# Fitting a two-helix minibinder to an mRNA interferase

This site on an mRNA interferase from Actinomycetota poses a problem of mixed chemistry. Oily side chains such as the target's isoleucines and aromatics share the surface with arginines, a glutamate and exposed backbone. A binder has to cover the greasy parts without burying polar groups that lack a partner.

Target sequence: MIRRGDVVIADLSPVVGHERGGRRPVLVLSAAPYNTWPIGMVIIAPITSTDRGLRHHVAIGKEAGLRGSSFVMPEYVRAISQRRLADRPLGVATPQTLQEVQRWISDFTTDLS

Starting binder, 63 residues long: SLEEEYARLMDELRVLKAQTAEAFRRFFKEGTMSADEFLARLQDLHDQEDVVLQKMAEVAARM

Modelled complex:
Amino acid sequence: MIRRGDVVIADLSPVVGHERGGRRPVLVLSAAPYNTWPIGMVIIAPITSTDRGLRHHVAIGKEAGLRGSSFVMPEYVRAISQRRLADRPLGVATPQTLQEVQRWISDFTTDLS
Amino acid sequence: SLEEEYARLMDELRVLKAQTAEAFRRFFKEGTMSADEFLARLQDLHDQEDVVLQKMAEVAARM
């Protein structure tokens, strides 16, 4: 069962911003009710090992099952097919990390609604 | 400046994110969009976002 906070390898399309597609870790942001809808979608934010110094990039690392220091990129938040996710998560983000990521996502979209 | 250009691109991205949220509302809450229409709209929006995100990445690399 896909759960909010899971850190999972995903097969992303090759056209994902400055990051090439292919397999990379993502943070699952959608909760179980959304993830069980028949449309088979999940909302994720990709994770990069590159530190760009951007204040909205959120630190994440070994505590979430990653190999080392990494960053969640909330501006890349996107719904993708669940079929793109690997079967088993690497780990789980802390509640603090999730809250920080969600805050940035809300800030990006709230002023436009 | 590079910081100003990044901010302008972020504003463009926010507009696209708002259109994505609208598609989600139409499909999940209002039921005014079929699954096929929703997925097609998402793909179109994702394609436009990718252009903006690529420009943002290029600017960020120079900062």
């Amino acid at each position: 069962m896909i759960r909010r906070g899971d850190v999972v390898i995903a097969d992303l399309s090759p056209v994902v911003g400055h990051e090439r597609g292919g397999r990379r870790p993502v943070l699952v942001l959608s909760a179980a009710p959304y993830n069980t809808w028949p449309i088979g979608m999940v909302i994720i934010a990709p994770i990069t090992s590159t530190d760009r110094g951007l204040r909205h990039h959120v630190a994440i690392g070994k505590e979430a099952g990653l190999r080392g220091s990494s960053f969640v990129m909330p501006e890349y938040v996107r719904a993708i097919s669940q079929r793109r996710l690997a079967d088993r998560p690497l780990g789980v983000a802390t509640p603090q990390t999730l809250q920080e990521v969600q805050r940035w996502i809300s800030d990006f979209t709230t002023d436009l609604s | 400046s590079l910081e100003e250009e990044y901010a302008r691109l972020m504003d463009e991205l926010r507009v696209l994110k708002a259109q994505t949220a609208e598609a989600f509302r139409r499909f999940f809450k209002e039921g005014t969009m079929s699954a096929d229409e929703f997925l097609a709209r998402l793909q179109d929006l994702h394609d436009q976002e990718d252009v903006v995100l690529q420009k943002m990445a290029e600017v960020a690399a120079r900062m």

All structures and effects described here are computed by a model, not measured. Each mutant is compared with the parent sequence, meaning the best design so far, and its edits are dropped unless noted.

## Charged side chains and the second helix

What does R14I+E49G do?

Prediction: It ranks far worse. In the parent, the binder's Arg14 lies against the target's Phe108, and Glu49 forms a salt bridge with the target's Arg78. The mutant cannot be placed reliably. Lost charge pairing or a helix loosened by glycine could contribute, but the edits cannot be separated.

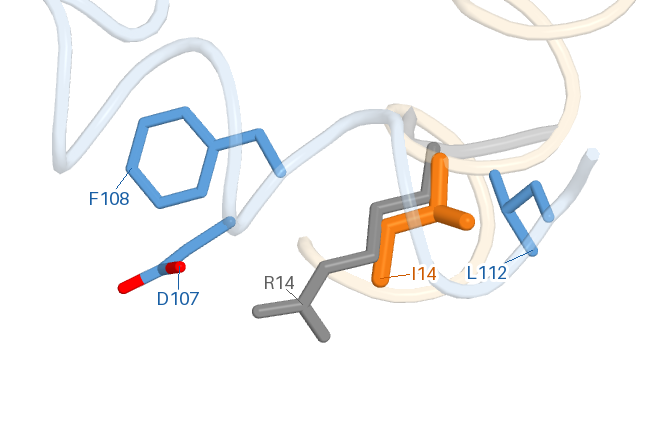
R14I laid onto the parent's pose near target Asp107, Phe108 and Leu112, with the old side chain gray, the new one orange and target residues blue. The close-ups each come from a single predicted structure, whose polar contacts are dashed; the discussion ignores those that don't recur across predictions.

How does A57D fare?

Prediction: It ranks better and becomes the parent sequence. Ala57, on the second helix, rests against the target's His18. Aspartate instead forms a salt bridge with the target's Arg52, which probably explains the gain.

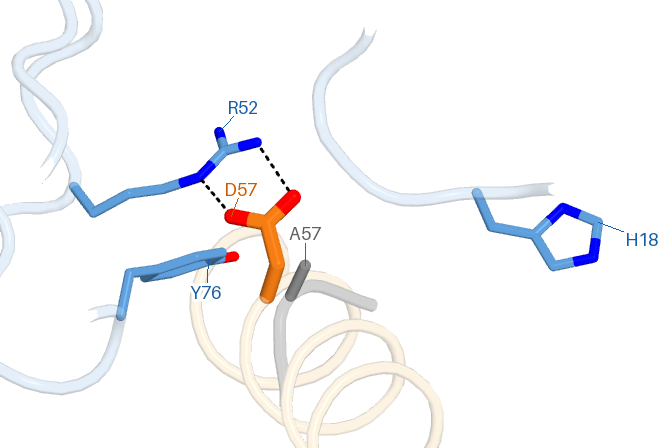
A57D with target His18, Arg52 and Tyr76.

What about F24Y+D50N?

Prediction: The pair is harmful. Binder position 24 trades packing on the target's Tyr34 for Ile43, and the binder's Leu39 loses the target's Ile39. Asp50's salt bridge to the target's Arg78 becomes a hydrogen bond from neutral asparagine. Either edit could be responsible.

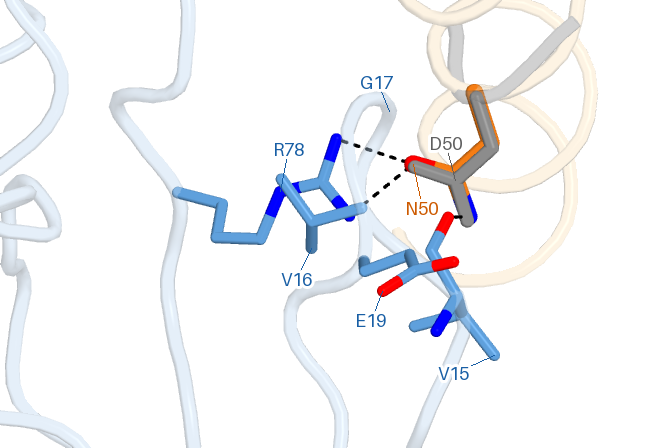
D50N with target Val15, Val16, Glu19 and Arg78.

What happens with A61D?

Prediction: We expect a weaker binder. Ala61 only grazes the target's Arg52, whereas aspartate forms a salt bridge with it, and the binder's Asp57 gains a hydrogen bond to the target's Tyr76. These contacts do not explain the decline, though two nearby aspartates might repel each other.

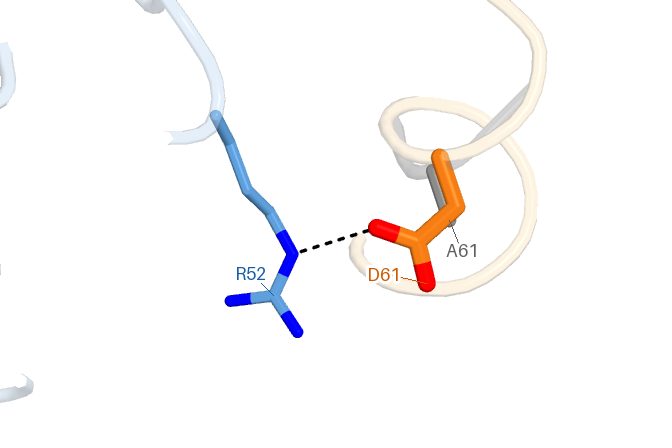
A61D with target Arg52.

And L42V+E49I?

Prediction: This mutant ranks much worse. The parent's Leu42 brushes the target's Met41 and Ala79, while Glu49 is the acid near Arg78. The mutant finds no dependable pose. Both replacements are beta-branched, which helices tend to disfavor, and the acid is gone again, but no single cause is isolated.

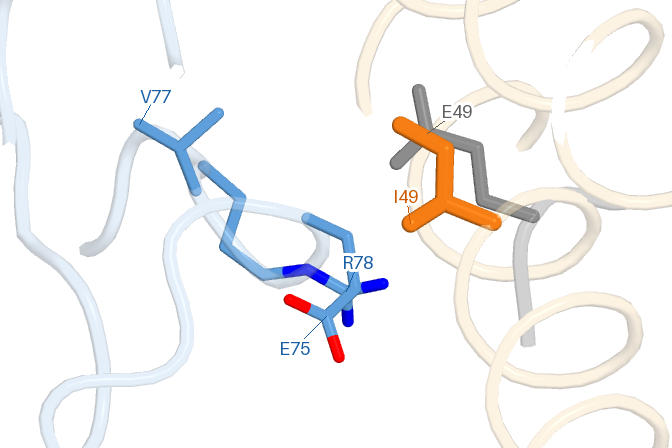
E49I laid onto the parent's pose near target Glu75, Val77 and Arg78.

Where does E3R+D57A land?

Prediction: It ranks worse. Binder position 3 has no lasting target contact with either side chain. Ala57 gives up the salt bridge to the target's Arg52 and just skims Tyr76. That is the likelier cause, since it undoes the earlier gain.

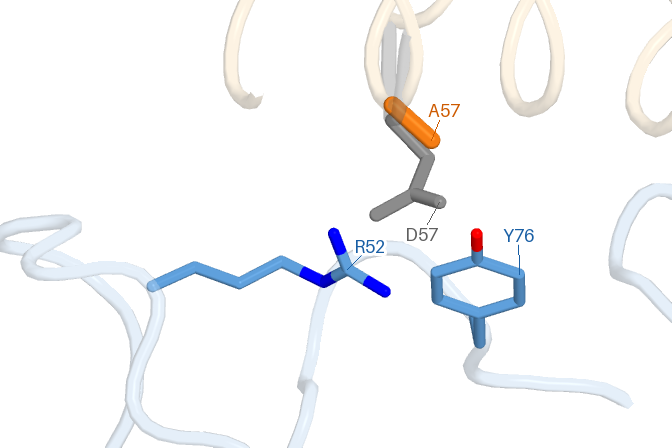
D57A with target Arg52 and Tyr76.

Does K29T make a difference?

Prediction: It is harmless, with about the same rank. Neither residue at this first-helix position holds a contact with the target. The binder's Asp57 picks up a salt bridge to the target's Arg20, without evident benefit.

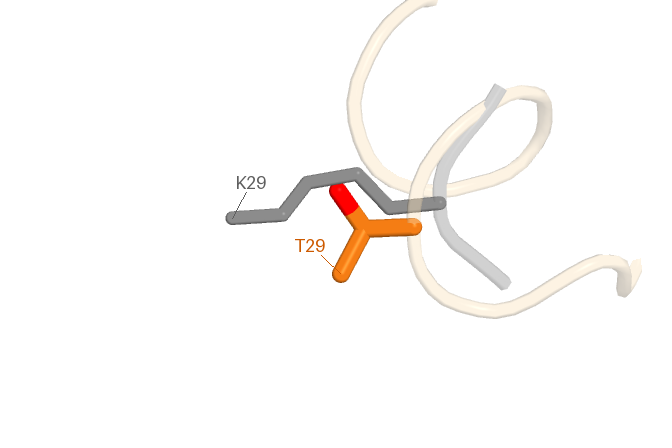
K29T, with no target residue near enough to draw.

How does D50E+D57R compare?

Prediction: It is expected to be a far weaker binder. The parent's Asp50 and Asp57 pair with the target's Arg78 and Arg52, respectively, and the mutant has no reliable pose. Arg57 would put positive charge beside positive charge, a plausible cause, though the longer Glu50 may also fit poorly.

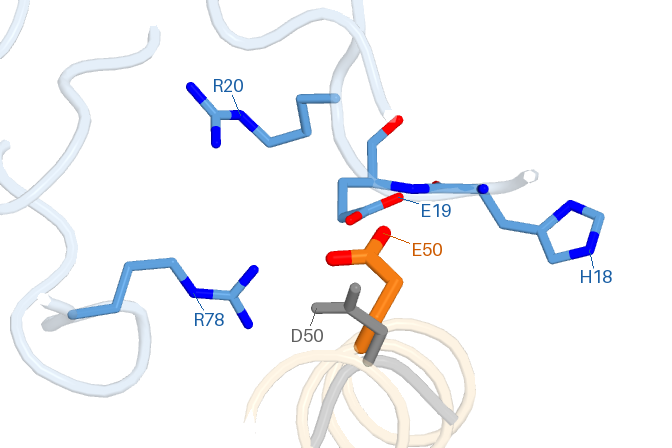
D50E laid onto the parent's pose near target His18, Glu19, Arg20 and Arg78.

What comes of D44E+A61D?

Prediction: The combination ranks worse. Binder position 44 stays clear of the target. Asp61 again bridges to the target's Arg52, and Asp57 again bonds to Tyr76. Since A61D alone also ranks worse, it is the probable culprit.

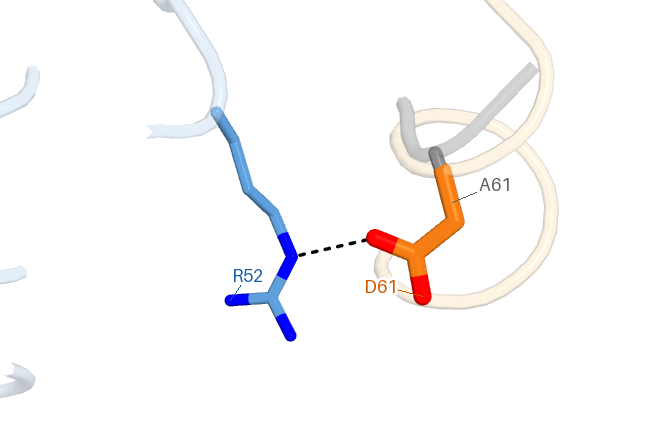
A61D, from the double mutant, with target Arg52.

## Packing along both helices

What is the effect of A35Q+E58A?

Prediction: The pair is helpful and carries forward. Ala35 has no steady target contact, but the longer glutamine reaches the target's Ile39, while the binder's Leu39 loses that contact. Binder position 58 remains outside the interface. New packing or alanine's preference for helices could help, so neither edit gets sole credit.

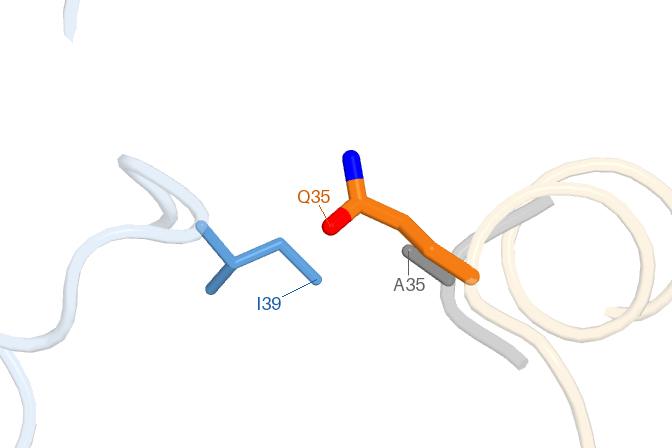
A35Q with target Ile39.

How about L53F+A60V?

Prediction: These edits are very harmful. Leu53 packs against the target's Glu75 and Tyr76; phenylalanine keeps only Tyr76, while the binder's Met10 gains Glu75. Val60 touches the target's Arg52 and Leu54, as alanine does. Extra bulk may disturb the fit, but the contacts hardly account for so large a drop.

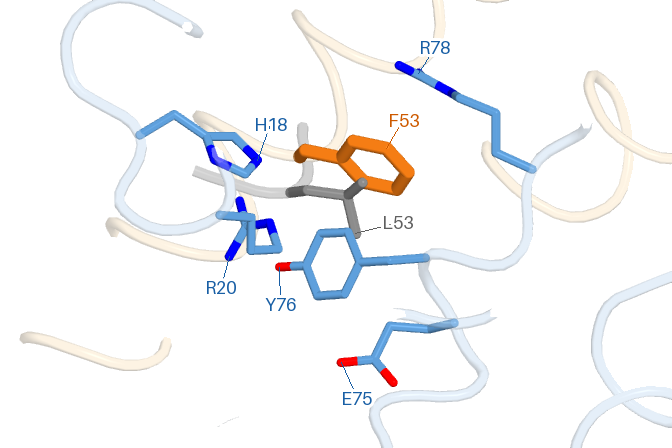
L53F with target His18, Arg20, Glu75, Tyr76 and Arg78.

What does F24H+H46Q bring?

Prediction: It is expected to be a stronger binder, and becomes the parent sequence. Phe24 packs on the target's Tyr34 and Ala79; histidine gives up Ala79 but both packs on Tyr34 and hydrogen-bonds to it. Gln46 keeps His46's packing on the target's Arg78, trading a backbone hydrogen bond involving that residue for one to Ala79's backbone.

The binder's Leu39 also settles onto the target's Ile39 and Met41, and Leu42 onto Ala79. This suggests a snugger fit, credited to the two edits together.

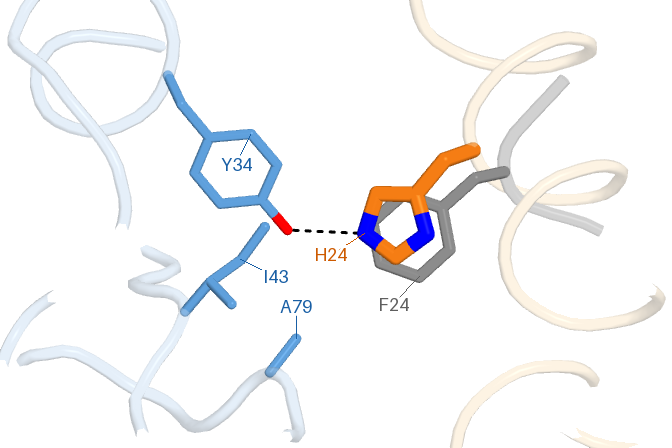
F24H with target Tyr34, Ile43 and Ala79.

Does A18L change anything?

Prediction: It is harmless, ranking about level with the parent. The binder's Ala18 grazes the target's Leu112, while leucine packs on Thr109. There seems to be room here, but little reward for filling it.

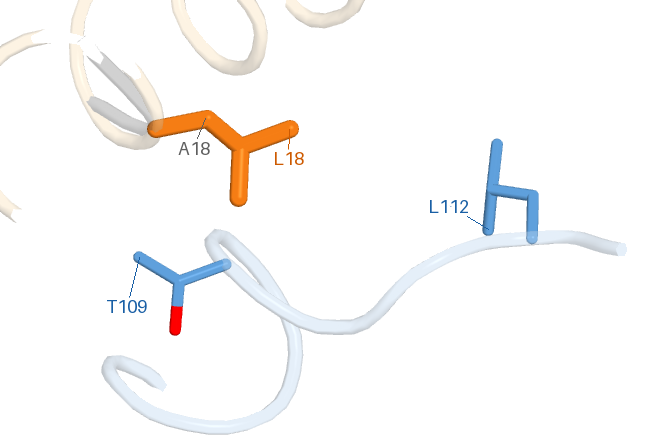
A18L with target Thr109 and Leu112.

And F27L+Q54I?

Prediction: The rank is essentially unchanged. Phe27 packs against the target's Ile39, which the smaller leucine scarcely reaches. Binder position 54 has no steady contact either way. The ring appears dispensable, at least in this combination.

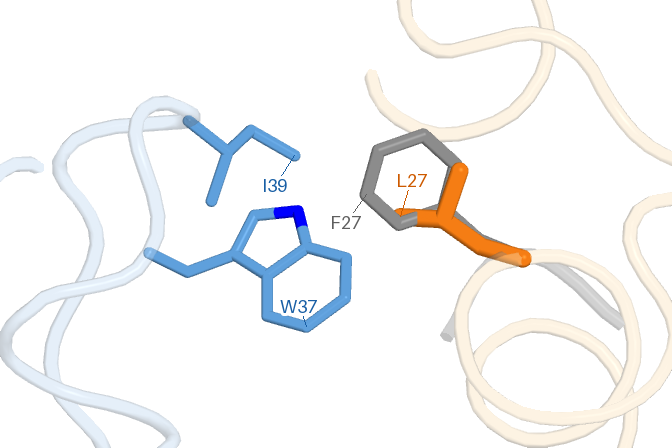
F27L with target Trp37 and Ile39.

## Around the target's loops

How does K17R fare?

Prediction: It ranks far worse. The binder's Lys17 hydrogen-bonds to the backbone of the target's Glu75 and Val77, and packs on Val77. Arginine keeps all this and adds packing on Phe108 and Thr109, but brings its charge close to the target's Arg78. Repulsion, perhaps with crowding, probably outweighs the extra contact.

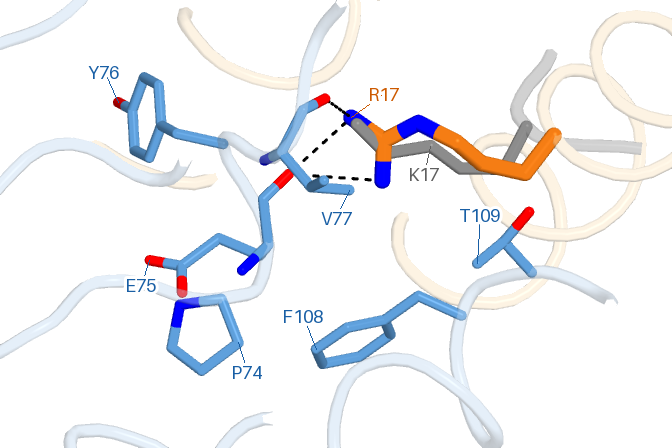
K17R with target Glu75, Tyr76, Val77, Phe108 and Thr109.

What happens with A18L+Q35R?

Prediction: We expect a much weaker binder. In the parent, Ala18 is just within reach of the target's Leu112 and Gln35 lies on its Ile39; the mutant has no trustworthy pose. A18L alone is harmless, so suspicion falls on Arg35, whose charge may suit that oily neighbor poorly.

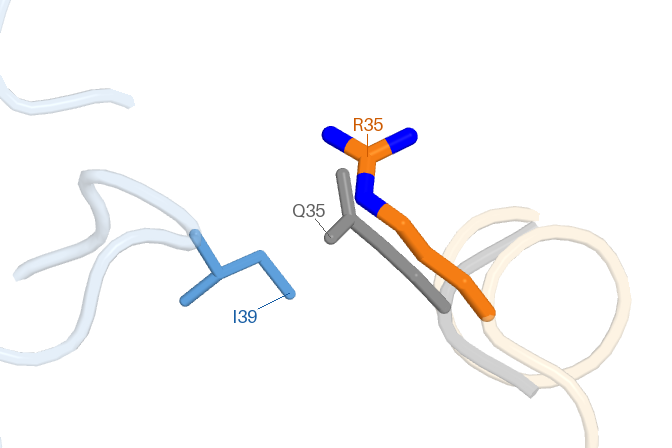
Q35R laid onto the parent's pose near target Ile39.

## What this target wants

The best design carries F24H+A35Q+H46Q+A57D+E58A. It ranks far better than the start, and its interface is modelled with confidence.

Final sequence: SLEEEYARLMDELRVLKAQTAEAHRRFFKEGTMSQDEFLARLQDLQDQEDVVLQKMDAVAARM

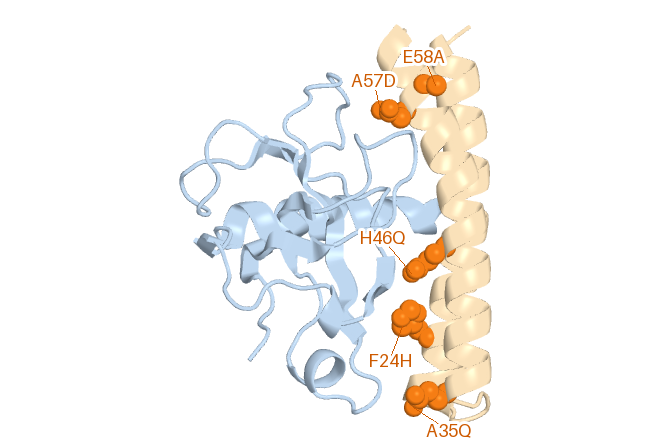
The final complex, with the target pale blue, the binder pale orange and side chains that differ from the start as orange spheres.

The predictions favor short acids facing the target's arginines: Asp57 for Arg52 and Asp50 for Arg78. Glu49 is prudent to keep, although its salt bridge is absent from the final model and it is never edited alone. Lysine suits binder position 17, where it bonds to the target's loop backbone. His24 and Gln46 are favored as a pair, combining packing with hydrogen bonds, as are Gln35 and Ala58.

Mostly nonpolar packing carries the rest. The binder's Tyr6, Met10, Leu13 and Arg14 meet the target's Leu54, His56, Glu75 and Phe108. Its Phe28, Phe38, Leu39 and Leu42 cover the patch around Trp37, Ile39, Met41 and Ala79, and Leu53 lies on Tyr76.

The predictions argue against arginine at binder position 17, and probably at 35 and 57, against aspartate at 61 alongside Asp57, and against enlarging 53 and 60 together. An added contact is no guarantee of a better rank: the charge and size of its neighbors seem to matter too.